A helical minibinder against ribosomal protein uL24

The surface that the binder covered on large ribosomal subunit protein uL24 was made mostly of loops and strands. An isoleucine, a leucine and a proline offered nonpolar footholds, a pair of glutamines offered hydrogen bonds, and several arginines gave the site a positive character.

Target sequence: MGKTRIKKGDLVQVITRVRGRRNADGTKTSDLGKQGKVLEVIAETDRVLVEGVNRIKRHTKARPGVEGGIVEREAPIHISNVQLVDPETKKPTRVGIRTEQVERDGRTKTNRIRVAKRSGKDI

Starting binder, 63 residues: MDENRPYTREELDELFTEYLIAMEDGEPEKAEAIIEEAERRTPSAREFYRDRRRDVREYVRRQ

Backbone model:
């Protein structure tokens, strides 16, 4: 999606409605506007796990030595639901690429560095 | 080259990022103008933006 590539550890913000579940009282949950760090990237489906986002409850069956119950954990969301956030300003930002020449193993190589255009800082 | 050609999907995504940034910066007139021009030039963008635009307005208002 565009030139931006989301990586583990990036701060992102939910910018579109992620499928929510209803609470026991009938209200809907919503993650719109939440910020969280990317816990994992699932490249095969272009999805990510974002800390604190899209938390769902799963039943776990009781096993010998393990008590059954309900466990909450993040479920994957598509990368189109999020936007990279400038860690300095904590606001969504465009992401640019700058290049630099470095010497590695006696050769000049081009590194591509993601830059938060809002603050001008490397991500 | 034709300045009236429809925007590509990638260009529409970039324009939406501009919309989001302007909304976050408290410049709603600038933000809406971006989307309105995009929709004028690329009519199918109206459906593409509908839910996304609504969602951004909602969460920015909450903040």
């Amino acid at each position: 999606m565009g030139k931006t590539r989301i990586k583990k550890g990036d701060l992102v913000q939910v910018i579109t409605r992620v499928r929510g579940r209803r609470n026991a009282d009938g209200t809907k949950t919503s993650d719109l506007g939440k910020q969280g760090k990317v816990l994992e990237v699932i490249a095969e489906t272009d999805r990510v796990l974002v800390e604190g986002v899209n938390r769902i409850k799963r039943h776990t069956k009781a096993r010998p030595g393990v008590e059954g119950g309900i466990v909450e954990r993040e479920a994957p969301i598509h990368i189109s639901n999020v936007q990279l956030v400038d860690p300095e300003t904590k606001k969504p930002t465009r992401v640019g690429i700058r290049t630099e020449q470095v010497e590695r193993d006696g050769r000049t190589k081009t590194n591509r560095i993601r830059v938060a255009k809002r603050s001008g800082k490397d991500i | 080259m034709d300045e009236n050609r429809p925007y590509t999907r990638e260009e529409l995504d970039e324009l939406f990022t501009e919309y989001l940034i302007a909304m976050e910066d408290g410049e709603p007139e600038k933000a809406e103008a971006i989307i309105e021009e995009a929709e004028r030039r690329t009519p199918s963008a109206r459906e593409f933006y509908r839910d996304r635009r609504r969602d951004v307005r909602e969460y920015v208002r909450r903040q």

Every structure described here, and every gain, loss or tie, was a computational estimate rather than a measurement. In the starting model, the binder's first helix laid Phe16 and Leu20 against target Ile15, and Ile21 against target Thr93 and Arg94. Binder Glu18 and Asp25 paired with target Arg94 and Arg118 respectively, while the third helix covered target Thr16, Arg17, Leu32 and Gly33. Each mutant was compared with its parent, the best design up to that point.

The first mutant changed isoleucine 21 to tryptophan and glutamate 24 to tyrosine, and was predicted to bind less tightly than the parent. Binder Ile21 had rested on target Thr93 and Arg94, and binder Glu24 had hydrogen bonded to target Gln13 while touching Pro92. The mutant could not be placed reliably. The rings may have been too bulky, or the hydrogen bond may have been missed, and neither swap was kept.

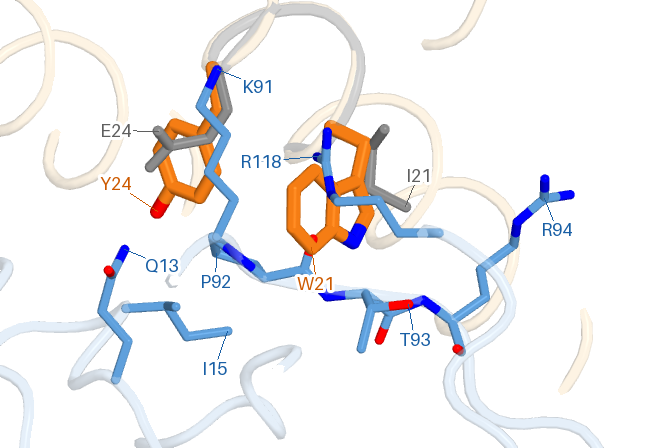
Isoleucine 21 to tryptophan and glutamate 24 to tyrosine are overlaid on the parent's pose, with old side chains gray, new ones orange, and target residues including Gln13, Pro92 and Arg94 blue. In every panel, a dashed line is a polar contact in that particular model; some don't hold up in repeat predictions, and the text doesn't count them.

With glutamate 18 to aspartate and leucine 20 to valine, predicted affinity rose sharply. Binder Asp18 kept the salt bridge to target Arg94 without the glutamate's packing, and binder Val20 held on to target Ile15 while giving up Gln83 and Pro92. Binder Phe16 now reached target Thr16, binder Ile21 reached target Pro92, and binder Arg54 no longer sat near the like charge of target Arg17, although some packing was lost elsewhere. The shorter side chains perhaps let the helix settle better. Both were carried forward in the new parent.

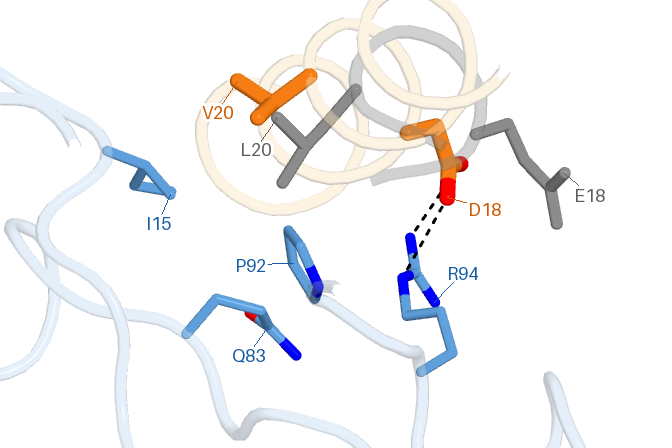
Leucine 20 to valine and glutamate 18 to aspartate are shown with target Ile15, Gln83, Pro92 and Arg94.

Changing leucine 15 to tyrosine and tyrosine 59 to serine seemed to do little to modelled binding. Binder position 15 had no lasting contact with the target in either form. Binder Tyr59 had lain against target Leu32 and Gly33, whereas the serine hydrogen bonded to the Gly33 backbone. With other contacts shifting in both directions, polar gains may have balanced lost packing. The parent was retained.

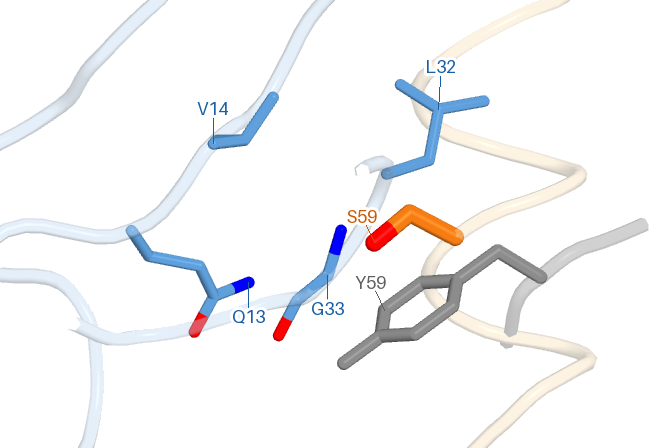
Tyrosine 59 to serine is shown with target Gln13, Val14, Leu32 and Gly33.

The mutant combining phenylalanine 16 to glutamate with tyrosine 59 to glutamine was expected to bind far less tightly than the parent. Binder Phe16 had covered target Ile15 and Thr16, and binder Tyr59 had covered target Leu32 and Gly33. No dependable arrangement emerged without them. Because the tyrosine had been replaceable in the previous mutant, suspicion fell on the charge introduced beside nonpolar Ile15, though that swap was not isolated.

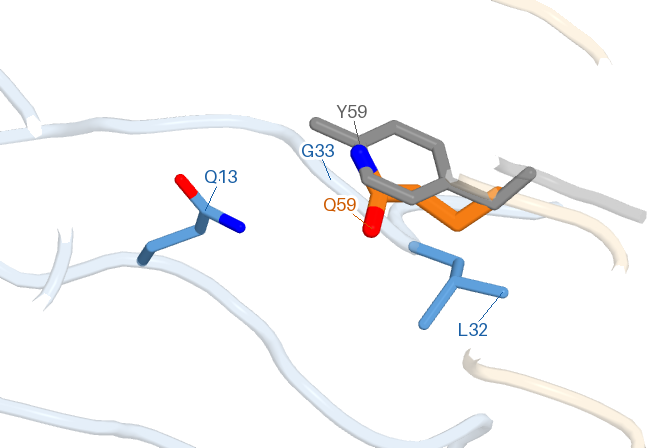
Tyrosine 59 to glutamine is shown with target Gln13, Leu32 and Gly33.

For glutamate 10 to aspartate with glutamate 14 to serine, predicted affinity stayed about the same. Binder Asp10 touched target Met1, where the glutamate had had no regular partner. Binder Ser14 made hydrogen bonds, one through the backbone, to target Arg94, which Glu14 had only grazed, and binder Thr17 gained one to target Lys3. Such bonds may merely have replaced bonds to water, and the swaps were not adopted.

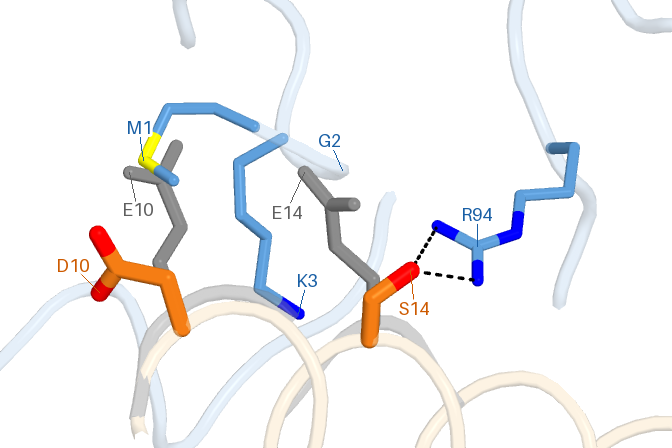
Glutamate 14 to serine and glutamate 10 to aspartate are shown with target Met1, Gly2, Lys3 and Arg94.

Swapping aspartate 25 to glutamate and aspartate 55 to glutamate appeared to hurt predicted binding badly. The binder's aspartates had formed salt bridges with target Arg118 and Arg17 respectively, and the mutant's position on the target was uncertain. Both charges were preserved, which suggested that side chain length or flexibility mattered at one site at least.

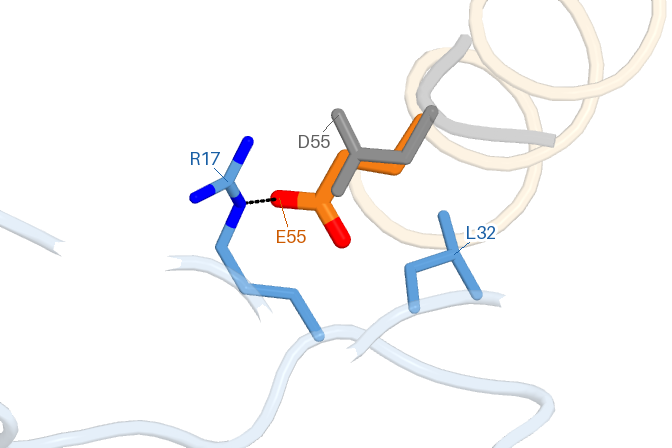
Aspartate 55 to glutamate is shown with target Arg17 and Leu32.

A mutant bearing glutamate 14 to methionine and aspartate 25 to arginine was computed to bind much more weakly than the parent. Binder Glu14 had only brushed target Arg94, but binder Asp25 had been paired with target Arg118. An arginine there would have faced its own charge, a plausible cause, although the methionine could not be excluded and no trustworthy complex was obtained.

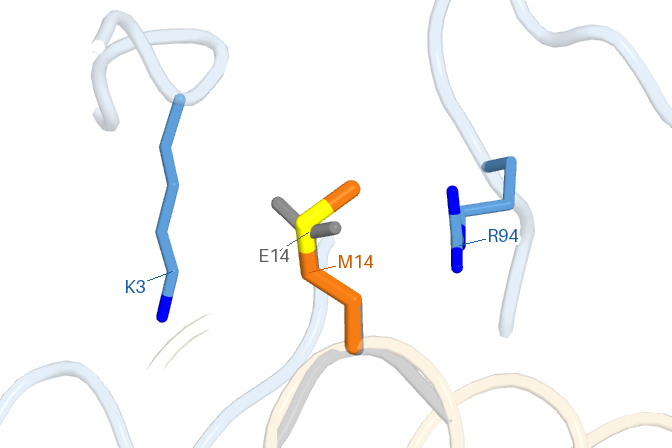
Glutamate 14 to methionine is overlaid on the parent's pose beside target Lys3 and Arg94.

With the single swap of aspartate 18 to alanine, predicted affinity went down. The binder's aspartate had formed a salt bridge with target Arg94, while the alanine made no persistent contact. Since nothing else was altered, the result pointed to a useful contribution from that charge pair.

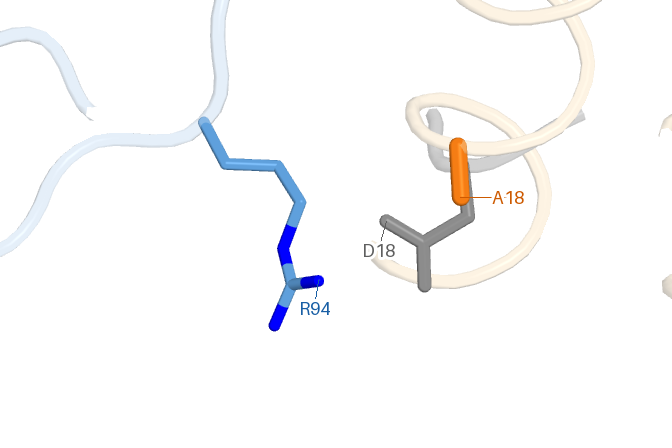
Aspartate 18 to alanine is shown with target Arg94.

The change of aspartate 55 to glycine seemed to do severe harm to modelled binding. It removed the binder's salt bridge to target Arg17, and the mutant found no well-defined position. Glycine also tends to loosen helices, so the damage may have combined a lost contact with a less stable third helix.

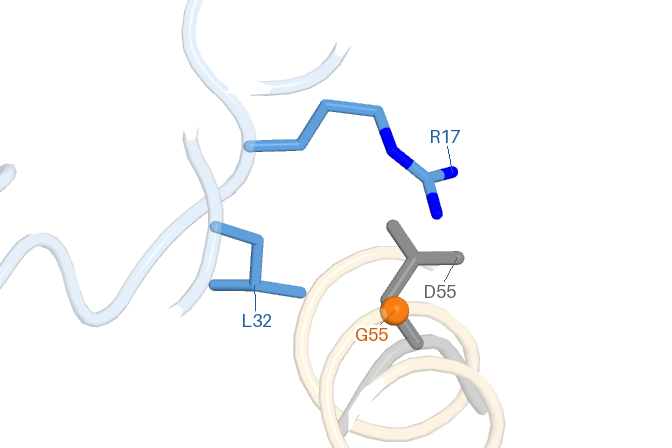
Aspartate 55 to glycine is shown with target Arg17 and Leu32.

Taken together, threonine 17 to phenylalanine and aspartate 18 to glutamine gave a mutant predicted to bind far less tightly than the parent. Binder Thr17 had hydrogen bonded to target Gln83 and nestled against both it and Arg94, the partner of binder Asp18. The new contacts could not be determined. A large ring might have crowded this polar spot, while a neutral amide could not have sustained the salt bridge.

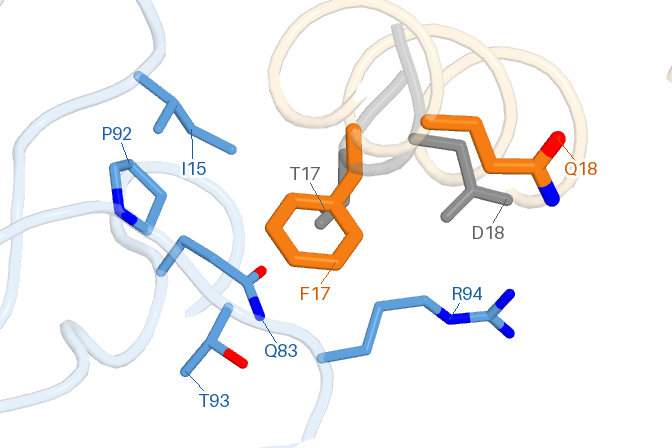
Threonine 17 to phenylalanine and aspartate 18 to glutamine are shown with target Ile15, Gln83, Pro92, Thr93 and Arg94.

On changing valine 56 to isoleucine, predicted affinity went up. Binder Val56, on the third helix, had scarcely reached target Ile15 and Leu32, whereas the isoleucine packed against Leu32. One extra carbon probably closed a small gap between nonpolar surfaces. This mutant became the parent, adding Ile56 to the binder's Asp18 and Val20.

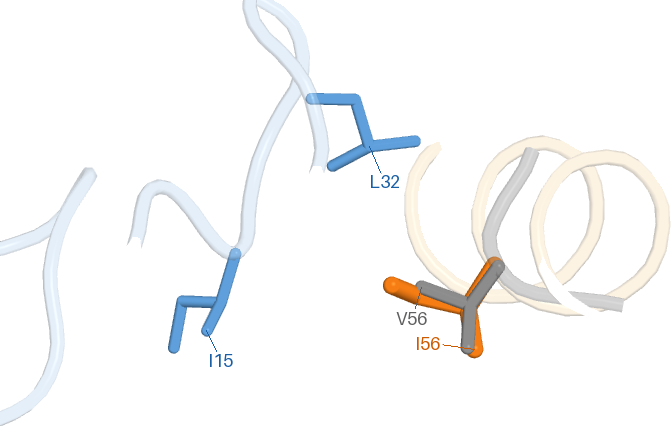
Valine 56 to isoleucine is shown with target Ile15 and Leu32.

The swap of glutamate 14 to aspartate seemed to make no real difference to computed binding. In the current parent, binder Glu14 lay against target Arg94 and formed a salt bridge with it; the aspartate made a backbone hydrogen bond instead. Binder Thr17 and Ile21 gained contacts with target Lys3 and Arg94 respectively, while binder Asp25 lost a salt bridge to target Lys91. The exchanges apparently cancelled, and the glutamate stayed.

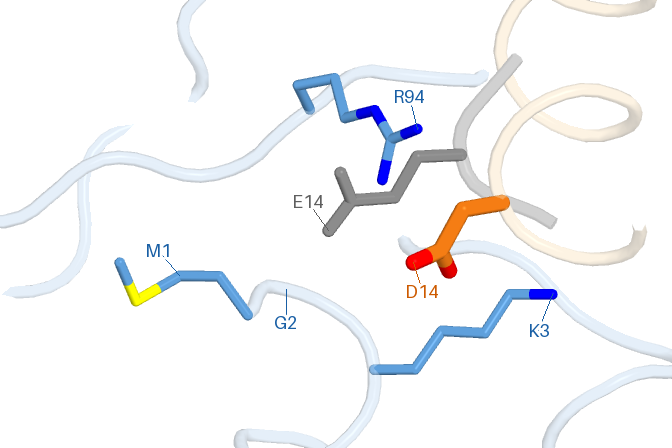
Glutamate 14 to aspartate is shown with target Met1, Gly2, Lys3 and Arg94.

The mutant with aspartate 18 to asparagine and aspartate 55 to tyrosine was expected to hold the target far more weakly than the parent. The binder's acids had packed and paired with target Arg94 and Arg17 respectively, and no convincing complex formed in their absence. The loss agreed with the earlier single swaps, in which removing either acid had been costly.

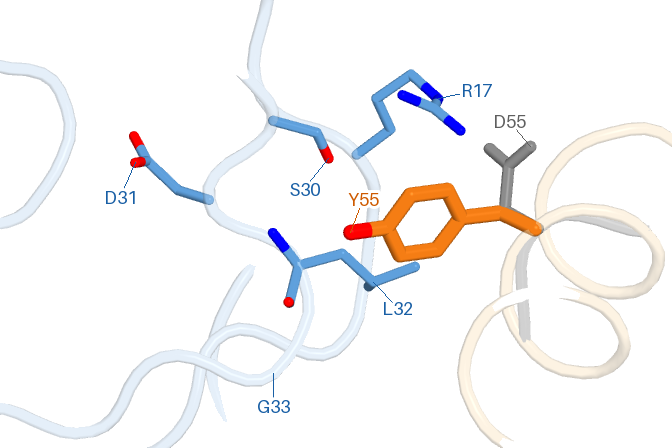
Aspartate 55 to tyrosine is overlaid on the parent's pose near target Arg17, Asp31 and Leu32.

For glutamate 24 to aspartate, predicted affinity fell steeply. Binder Glu24 had hydrogen bonded to target Gln13 and lain against Pro92. The aspartate lost that bond and only skimmed target Lys91, Pro92 and Arg118. With the charge unchanged, the likely lesson was one of reach: the acid had become a methylene too short.

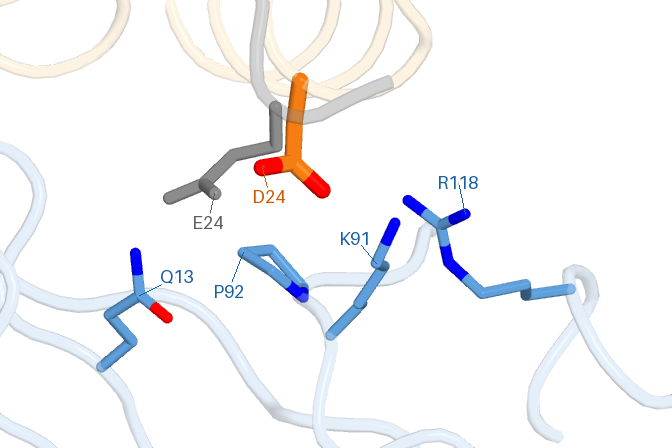
Glutamate 24 to aspartate is shown with target Gln13, Lys91, Pro92 and Arg118.

Changing isoleucine 21 to threonine appeared to weaken modelled binding greatly. Binder Ile21 had sat on target Pro92 and Thr93, and the mutant could not be positioned with any certainty. Threonine is similarly branched but smaller and more polar, so it probably covered this loop poorly.

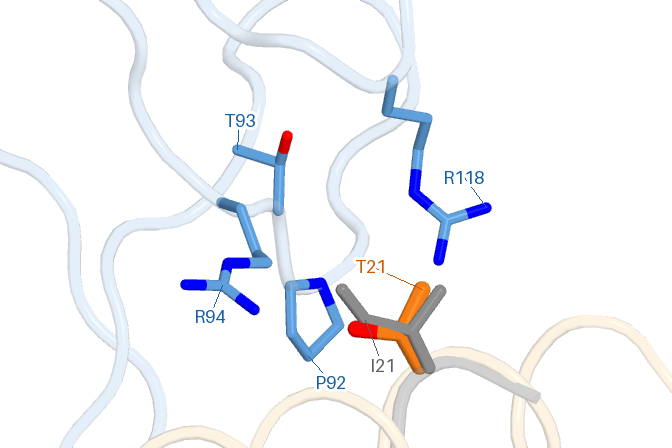
Isoleucine 21 to threonine is shown with target Pro92, Thr93, Arg94 and Arg118.

With glutamate 10 to lysine and glutamate 24 to lysine, the mutant was predicted to bind much less tightly than the parent. Binder Glu10 had made only glancing contact with target Gly2, whereas binder Glu24 had engaged target Gln13 and Pro92. No reliable model showed where the lysines went. Position 24 seemed the likelier cause, given its sensitivity to shortening and the positive target residues nearby.

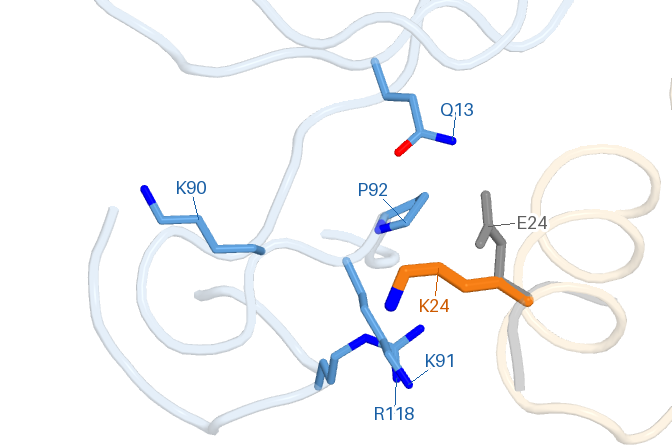
Glutamate 24 to lysine is overlaid on the parent's pose near target Gln13, Lys91, Pro92 and Arg118.

For threonine 17 to serine with aspartate 25 to tryptophan, predicted affinity rose. Binder Ser17 kept the hydrogen bond to target Gln83 but shed the threonine's packing. Binder Trp25 gave up salt bridges to target Lys91 and Arg118, instead lying against both and Thr89 and hydrogen bonding to the Pro92 backbone. Binder Glu27 took up the pairing with target Arg118 and binder Ile21 spread onto target Gln83 and Arg94, though binder Tyr59 left target Leu32. The long stems of lysine and arginine can cradle a ring, which may explain part of the gain, but neither swap was tested alone. Both passed into the new parent.

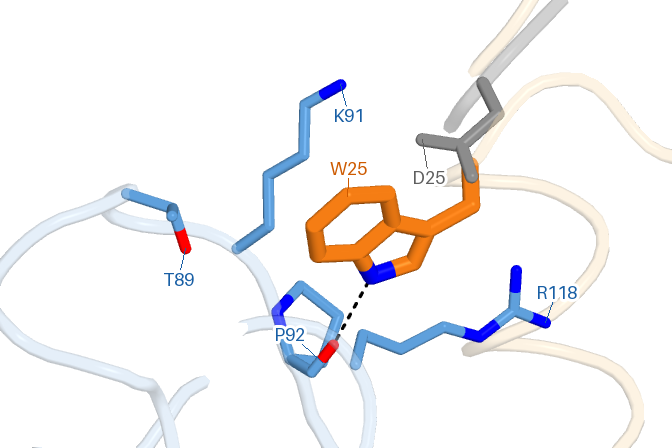
Aspartate 25 to tryptophan is shown with target Thr89, Lys91, Pro92 and Arg118.

Swapping aspartate 13 to glycine and glutamate 24 to aspartate seemed to hurt computed binding severely. The glycine lost binder Asp13's contact with target Ser80. Binder Asp24 still touched target Pro92 and made a backbone hydrogen bond to Lys91, but no longer bonded to Gln13, and binder Trp25 lost its bond to the target backbone. The result echoed the earlier shortening at position 24, with the glycine perhaps adding to the cost. The parent stood.

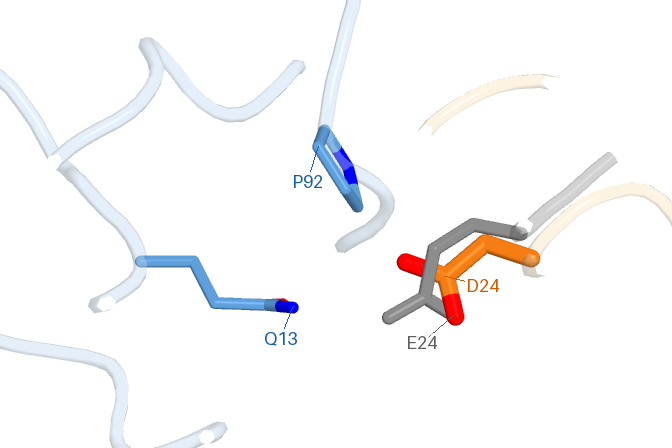
Glutamate 24 to aspartate is shown with target Gln13 and Pro92.

The best design overall carried Ser17, Asp18, Val20, Trp25 and Ile56. It was predicted to bind far better than the start, and its interface was modelled with confidence.

Final binder: MDENRPYTREELDELFSDYVIAMEWGEPEKAEAIIEEAERRTPSAREFYRDRRRDIREYVRRQ

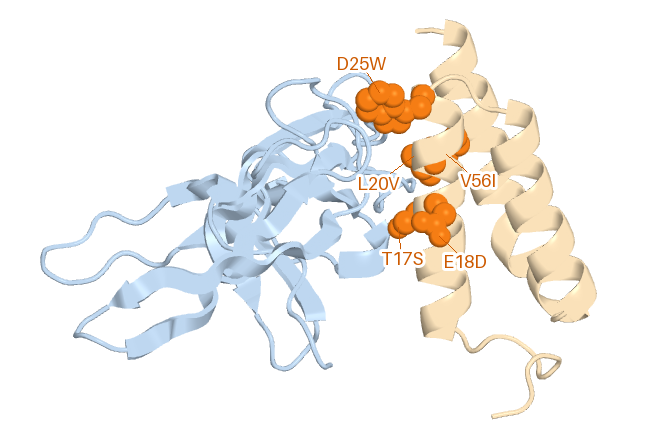
The whole final complex is shown with the target pale blue, the binder pale orange, and side chains that differ from the start as orange spheres.

The predictions favored a binder whose first helix offered a fitted nonpolar face: Phe16 and Val20 against target Ile15, and Ile21 across the target loop from Pro92 to Arg94. Around that face they favored a small hydroxyl residue at binder position 17 for target Gln83, an acid at 18 for target Arg94, and the full length of glutamate at 24 for target Gln13. Tryptophan at 25, in company with serine at 17, suited the patch of target Thr89, Lys91 and Arg118. On the binder's third helix, the preference was for isoleucine at 56 and for aspartate at 55 beside target Arg17, although the final model showed that pair packing without a salt bridge.

Binder positions 10, 14, 15 and 59 accepted some swaps with little predicted effect. The clearest things to avoid were shortening the binder's Glu24, making Ile21 smaller and polar, and stripping the acid from position 18 or 55. Paired swaps also cautioned, less directly, against large rings at 17, 21 or 24, an acid at 16, and positive charges at 24 or 25 facing an already positive surface.